User: A phenylalanine lies among methionines and alanines on a helical face of my target, a response regulator from an unclassified Arenimonas. The sequence may be just one domain, and my design is a 91-residue minibinder.

Target: MKPSILLIEDDEISRSYLTEAIRMLDFGLTPCADFAAGLAAIAKSLPNLIISDVNLPDGALLMRAAEFPSGIPILAISAELTPATRERLAAIGIHNALSKPMPLVELHASIHRLCGTVPELWNQSKALKALGGSSAALRSMRAMFIRELPVATLEIQAAFISGNLTAMHDTLHKLKASCGFLGVEHLLAACQRLDQTPCLETFAAFQNSAADTLTVIRASDD

Starting binder: SEVEDLKNKVLVMTKYIRLLLEKFGLDVERINNIMFGEKDPDKQIAGVERYYAEVEAIGNSEEDFQALLAFFKVLIPVLREYYEAKRRANQ

Modelled complex:
């Protein structure tokens, strides 16, 4: 059974954007405009994750988070997320926060972590949607990616070993775009982590993810 | 950043379009001039749309040709989104 997410966001444009972004994961989602609506939704069905704006028309998350059932992780979102705000959230047990606007990859990574899910090695349904529903485009891009991924992996390795973080960043950003179109979510997440925190651990995770992704995508008959 | 991510999506789609145009013996320099020579966003998008219409009119049913058409169709809204994001970042 897929995780369910409660989104509490009062701004209609932000709520619509976040709704679309979260639905790309094919999780359950209940969007709400204020705390009252969110609490009513919780009474009807417990979510696996609450994503809430820090400031809402009927109160601040800092003051009202205690009204949520215990044991449900909370991802705070804010247009202005200062270190002081992060400290205050942490003091009440909210250790996960993102600034709006946030990269889609960062939002999805936070959701997976908090829901205890892992990104898929290859999400063909997402890839097909990103390519306008074209099976032909998916097969063509798959064939090209299979040839290109080993080369990109070696370039990233060389850049990492030499400490050339600028070259590594450039190659990772191009690879992330290809990963997004192909729905290779696990590799996309590994690229993001290596780009954000370059170290032996994130580099090894990237190498393992690239190898596993290549195995899965090569094995597919279509 | 949002702008940088969208720019990389544009570059990836342009790369795949160029590879397939070359495969079918179609004018690669035309897409290069549109994507890297045209500075006006509206003219660039219109140029892509016109070239797409000409390629579509060829009527080739091969799978990679259909992929080429699909990549054009993906590039157009990604380009619009890129320029919208770029405009917002300059405010």
């Amino acid at each position: 059974m897929k995780p369910s997410i409660l989104l509490i966001e009062d701004d209609e444009i932000s709520r619509s954007y976040l709704t679309e972004a979260i639905r790309m994961l094919d999780f359950g989602l209940t969007p709400c405009a204020d705390f009252a609506a969110g609490l009513a939704a919780i009474a009807k069905s417990l979510p696996n994750l609450i994503i809430s704006d820090v400031n809402l028309p009927d109160g601040a998350l800092l003051m009202r988070a205690a009204e949520f059932p215990s044991g449900i992780p909370i991802l705070a979102i804010s247009a202005e997320l200062t270190p002081a705000t992060r400290e205050r959230l942490a003091a009440i047990g909210i250790h996960n926060a993102l600034s709006k606007p946030m990269p889609l990859v960062e939002l999805h990574a936070s959701i997976h972590r908090l829901c205890g899910t892992v990104p898929e090695l290859w999400n063909q349904s997402k890839a097909l949607k990103a390519l306008g529903g074209s099976s032909a485009a998916l097969r063509s891009m798959r064939a090209m990616f299979i040839r290109e991924l080993p080369v990109a992996t070696l370039e990233i390795q060389a850049a990492f070993i030499s400490g050339n973080l600028t070259a590594m960043h450039d190659t990772l950003h191009k690879l992330k775009a290809s990963c997004g179109f192909l729905g290779v979510e696990h590799l996309l997440a590994a690229c993001q982590r290596l780009d954000q925190t370059p170290c032996l651990e994130t580099f090894a995770a990237f190498q393992n993810s690239a190898a596993d992704t290549l195995t899965v995508i090569r094995a597919s008959d279509d | 950043s949002e702008v940088e991510d969208l720019k990389n999506k544009v570059l990836v789609m342009t790369k795949y379009i160029r590879l397939l145009l070359e495969k079918f013996g179609l004018d690669v320099e035309r897409i290069n001039n549109i994507m890297f020579g045209e500075k006006d966003p509206d003219k660039q998008i219109a140029g892509v749309e016109r070239y797409y219409a000409e390629v579509e009119a060829i009527g080739n049913s091969e799978e990679d040709f259909q992929a080429l058409l699909a990549f054009f169709k993906v590039l157009i809204p990604v380009l619009r989104e890129y320029y919208e994001a770029k405009r917002r970042a300059n405010q």

How do they meet?

Model: All structures and outcomes here are computed predictions, with nothing measured in a lab. Residues numbered above 91 are the target's; the others I name are the binder's. Helix 1 of the binder lays V12 and M13 against that phenylalanine, F181, and Y16 against M141 and M144. Helix 4 adds F71 and V74, with E63 pairing with R139.

User: What happens with L19M in helix 1 and Q66R in helix 4?

Model: The variant ranks about the same, so the starting design remains the current lead. Methionine covers M144 as leucine does. R66 replaces a marginal contact with a positive charge near the positive R139, at no evident net cost.

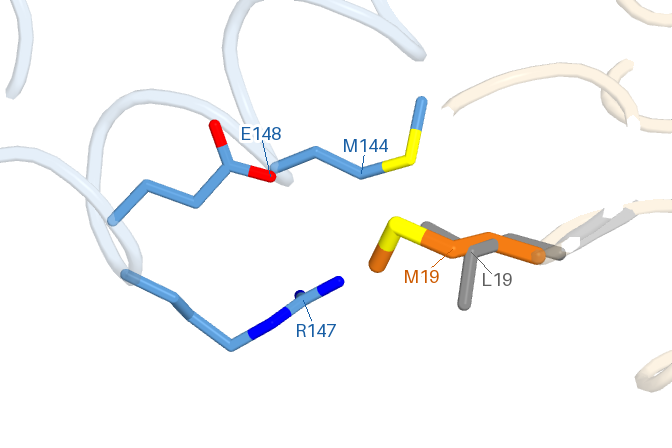
L19M near M144, R147 and E148, with the old side chain gray, the new one orange and target residues blue. These views use one predicted model apiece and draw its polar contacts as dashes; some don't hold up in repeat predictions, and the text doesn't count them.

User: And A70N with V74R, both in helix 4?

Model: Predicted binding is far weaker. N70 gains a hydrogen bond to the L131 backbone, which alanine only grazes. R74 keeps L131 but trades F181 for G132, and a long, charged side chain probably suits this greasy spot poorly.

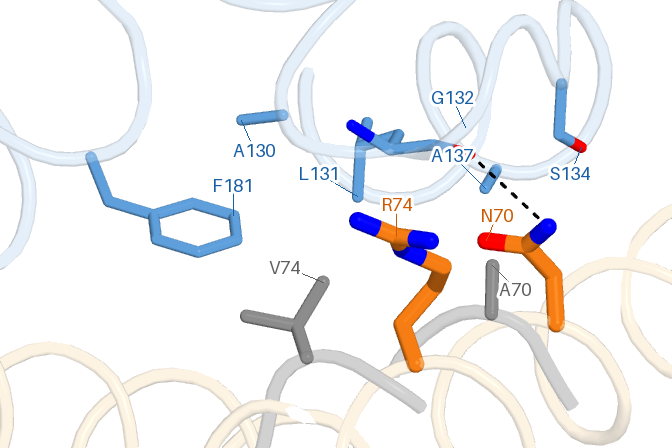
V74R and A70N beside L131, G132, A137 and F181.

User: What about V12L and V74A?

Model: This ranks far worse, with no reliable bound arrangement predicted. In the current lead both valines touch F181, V12 also meeting A177 and V74 meeting L131. Enlarging one while shrinking the other may spoil that fit.

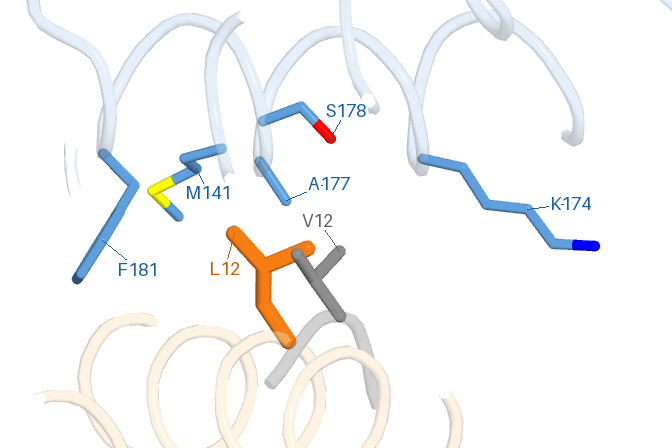
V12L with K174, A177, S178 and F181.

User: How do N8W and L19E fare in helix 1?

Model: Computed binding goes up, making this the current lead. N8 rests only on H173, whereas the broad tryptophan ring spreads over D170, H173 and K174. E19 still touches M144 but sits near the like-charged E148. Y16 also gains a hydrogen bond to S178. Tryptophan is the likelier contributor, though neither change appears alone.

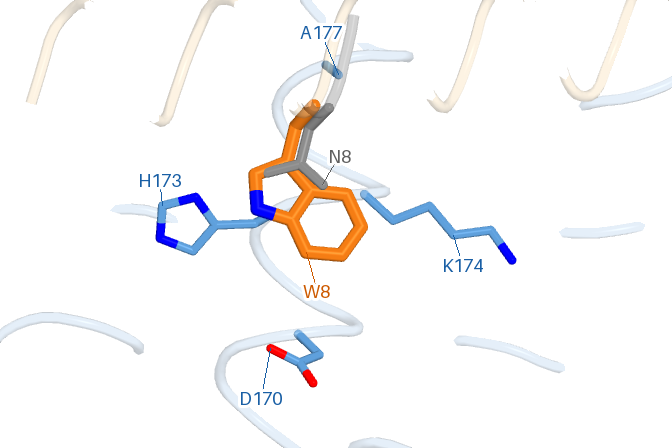
N8W against D170, H173 and K174.

User: Suppose I make E19Q and D64F?

Model: The pair is expected to hurt. Q19 removes the like charge but only skims M144. In helix 4, F64 rests on S140 without aspartate's hydrogen bond, and F71 slips off M144. Those losses may outweigh any relief from repulsion.

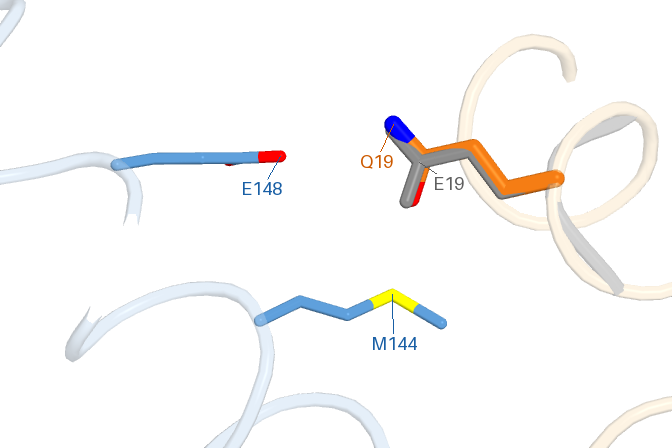
E19Q near M144 and E148, with the old binder laid onto the new pose.

User: What do E19Y and A67I do?

Model: They rank far worse, and the binder has no dependable placement. E19 normally lies on M144, and A67 of helix 4 on A136. Both replacements are bulkier, so crowding is plausible but unconfirmed.

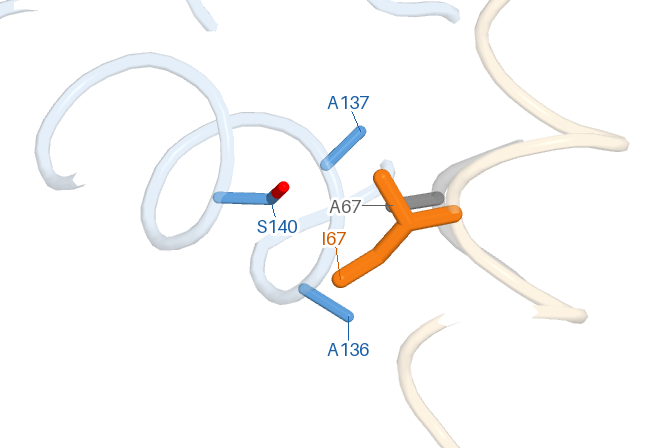
A67I facing A136, A137 and S140.

User: Take Q66M with F71L in helix 4.

Model: Computed binding goes down sharply. Position 66 hardly reaches A136 either way. L71 keeps A137 and M141 but loses M144, suggesting that the aromatic ring is needed to span both methionines.

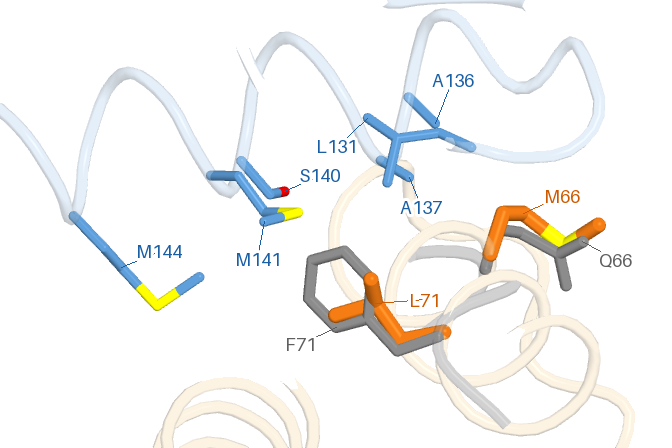
F71L and Q66M with A136, A137, M141 and M144.

User: And the helix 1 neighbors R18K and E19R?

Model: The ranking is essentially unchanged, and the current lead stays. Neither residue at 18 holds a lasting target contact. R19 keeps M144 and turns the like-charge encounter with E148 into a salt bridge, but Y16 loses its bond to S178. An attractive new pair need not bring a net gain.

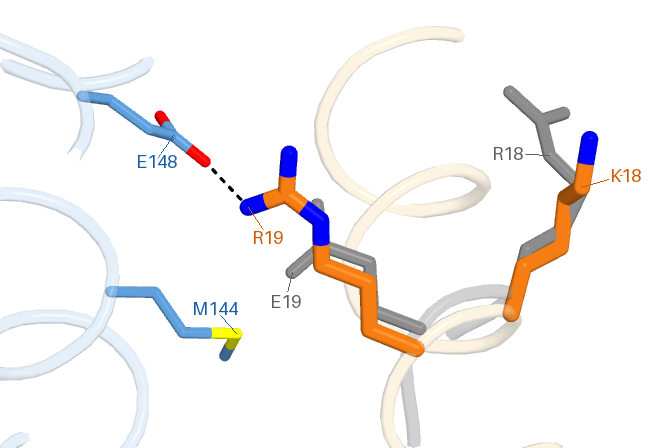
E19R and R18K near M144 and E148.

User: What comes of V12I plus F71M?

Model: Predicted binding is much weaker. I12 retains A177 and F181 but loses K174, and W8 leaves D170. M71, like leucine, misses M144. That repeated loss points toward phenylalanine at 71, although the change at 12 may share the blame.

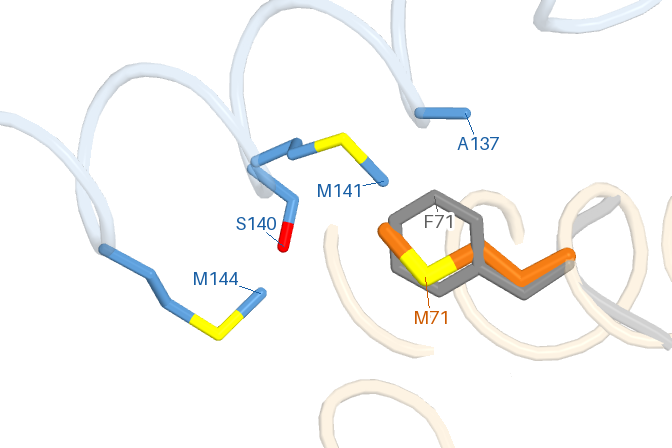
F71M beside A137, M141 and M144, with the old binder laid onto the new pose.

User: How about E63D and A70G in helix 4?

Model: This variant ranks better and becomes the current lead. The shorter D63 keeps the R139 salt bridge while shedding glutamate's packing on A136 and R139. G70, like alanine, only brushes S134 and A137. Elsewhere M13 gains M141, L20 gains M144 and F71 gains S140, though V12, Y16 and E19 lose contacts. Smaller residues may let the helices settle differently.

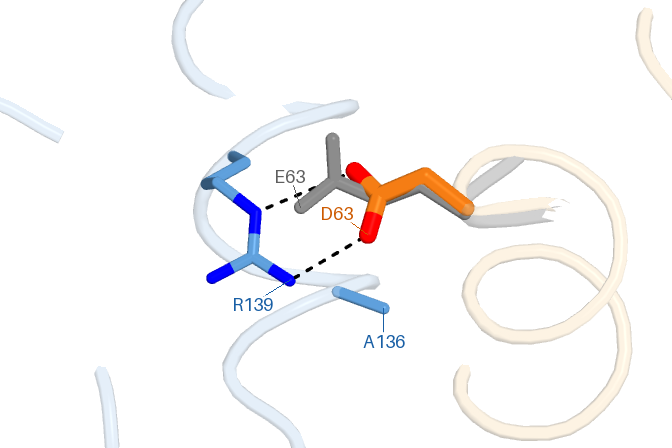
E63D by A136 and R139, with the old binder laid onto the new pose.

User: What is the outcome for A67G with V78L, on the same helix?

Model: Predicted binding is stronger, so both carry into the current lead. Locally the contacts don't explain it: G67 only grazes A136 where alanine packs, L78 touches F181 more lightly than valine, and V74 leaves F181. However, V12 regains K174, Y16 regains S178 and E19 regains M144, so helix 1 may be better seated.

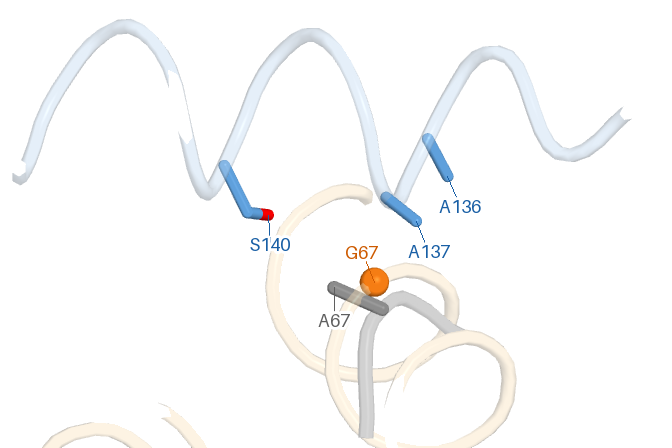
A67G opposite A136, A137 and S140.

User: Consider E4I and Y16K in helix 1.

Model: They rank far worse, leaving no trustworthy model of the complex. E4 ordinarily rests on H173. Y16 covers M141 and M144 while hydrogen bonding to E148 and S178, a double role that lysine probably cannot fill.

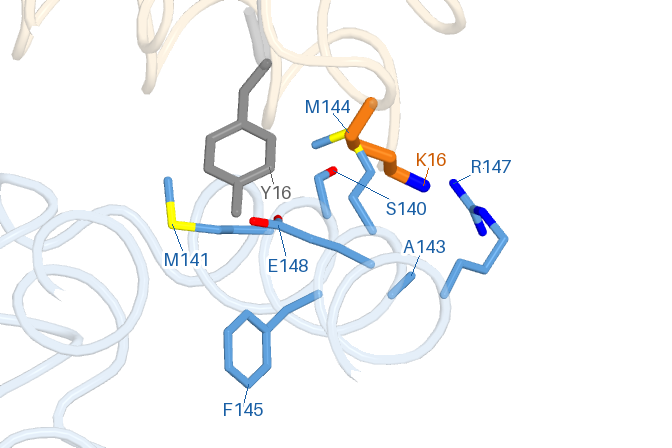
Y16K near M141, M144 and E148, with the variant laid onto the earlier pose.

User: What if I pair V74A with L78F?

Model: That is expected to hurt a great deal. A74 still meets L131, and F78 packs against A130 and F181, more than leucine manages, while M13 loses M141. The added ring apparently cannot replace valine's bulk, or itself disturbs the fit.

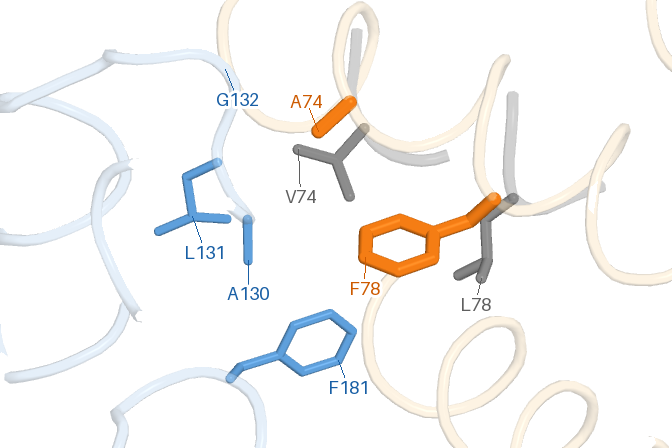
V74A and L78F around A130, L131 and F181.

User: And D63N with V74F?

Model: Computed binding falls steeply. Neutral N63 reduces the R139 salt bridge to a hydrogen bond. F74 adds A130 to its L131 contact, but K15 loses its salt bridge with E148. Lost charge pairing and excess bulk are both possible causes.

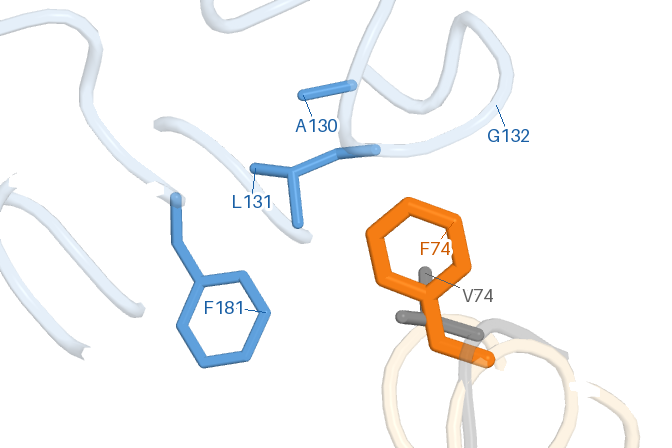
V74F beside A130, L131 and F181.

User: Where do Q66G and L78A land?

Model: They rank worse. Position 66 stays at the fringe of S134 and A136. A78 no longer reaches F181, and although V74 regains it, M13 loses M141. Leucine's light touch may matter, or another glycine may loosen helix 4.

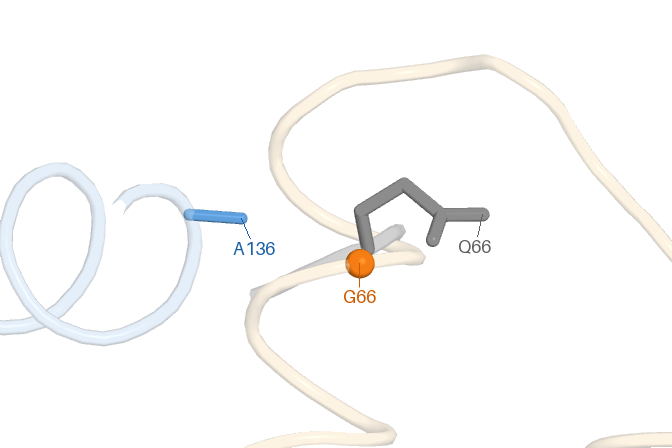
Q66G next to A136.

User: What about E4P and K9R, early in helix 1?

Model: The variant ranks far worse, and its position on the target is uncertain. In the current lead, E4 lies on H173 and K9 on F181. Proline lacks a backbone hydrogen-bond donor and could distort the helix.

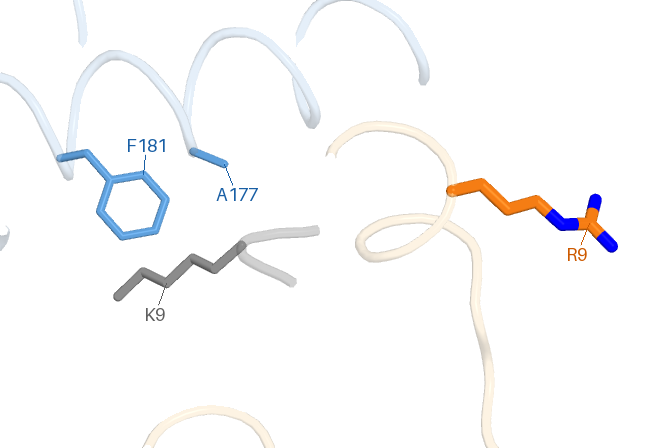
K9R near A177 and F181, with the variant laid onto the earlier pose.

User: And K9R with L20N, also in helix 1?

Model: Predicted binding is weaker. R9 lies on F181 as lysine does, so arginine is compatible with a defined pose. Polar N20 gives up leucine's packing on M144, and D64 loses its bond to S140, which likely contributes to the decline.

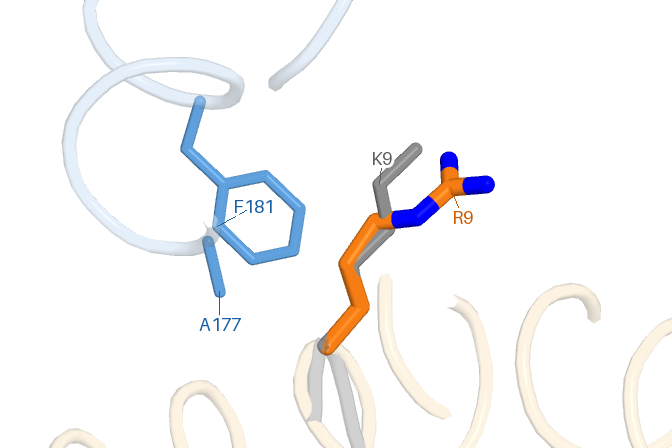
K9R alongside A177 and F181.

User: How does D63W with G70V turn out?

Model: It ranks far worse. W63 leans on R139 and S140 but forfeits the salt bridge. V70 presses against L131, S134 and A137, where glycine leaves room. Extra packing seemingly fails to offset the lost charge or added bulk.

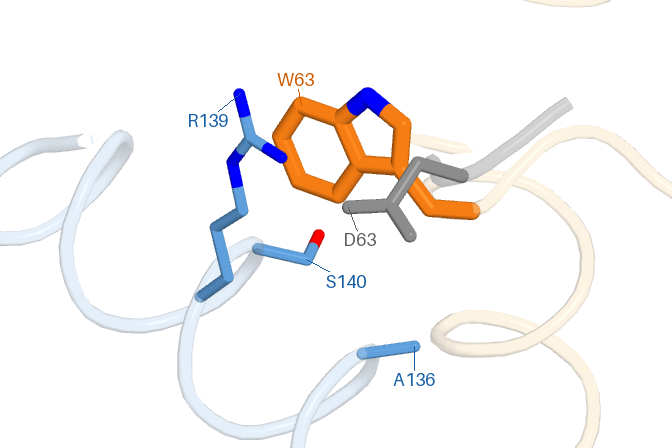
D63W with A136, R139 and S140.

User: Which design is best overall, and what does this target want?

Model: The best carries N8W, L19E, E63D, A67G, A70G and V78L. It ranks far better than the start, with a confidently predicted interface.

Final binder: SEVEDLKWKVLVMTKYIRELLEKFGLDVERINNIMFGEKDPDKQIAGVERYYAEVEAIGNSEDDFQGLLGFFKVLIPLLREYYEAKRRANQ

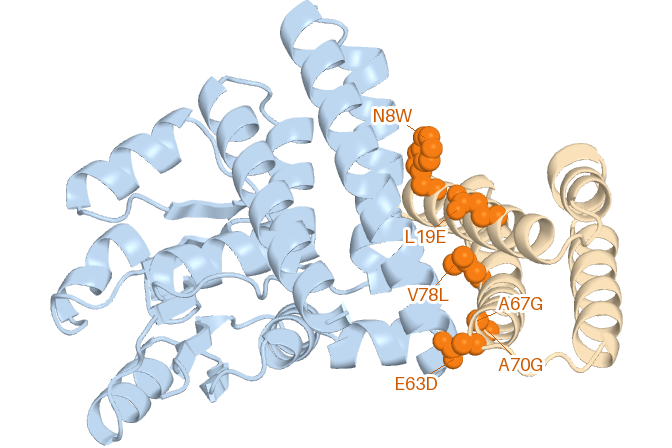
The final complex, target pale blue and binder pale orange, with changed side chains as orange spheres.

Because changes come in pairs, individual preferences are inferences. The predictions favor a hydrophobic center: V12 and M13 on F181, L20 on M144, V74 on L131, and aromatic rings at 16 and 71 spanning M141 and M144. Y16 also bonds to E148 and S178, while W8 covers H173 and K174.

Around that center, they favor K15 paired with E148, an acidic residue at 63 for R139, and D64 bonded to S140. Positions 67 and 70 do best as glycine opposite the A136 and A137 stretch, whereas position 19 accepts either charge.

The predictions argue against bulk at 67 or 70, replacing the rings at 16 or 71, resizing the valines at 12 or 74, a polar residue at 20, and removing the charge at 63.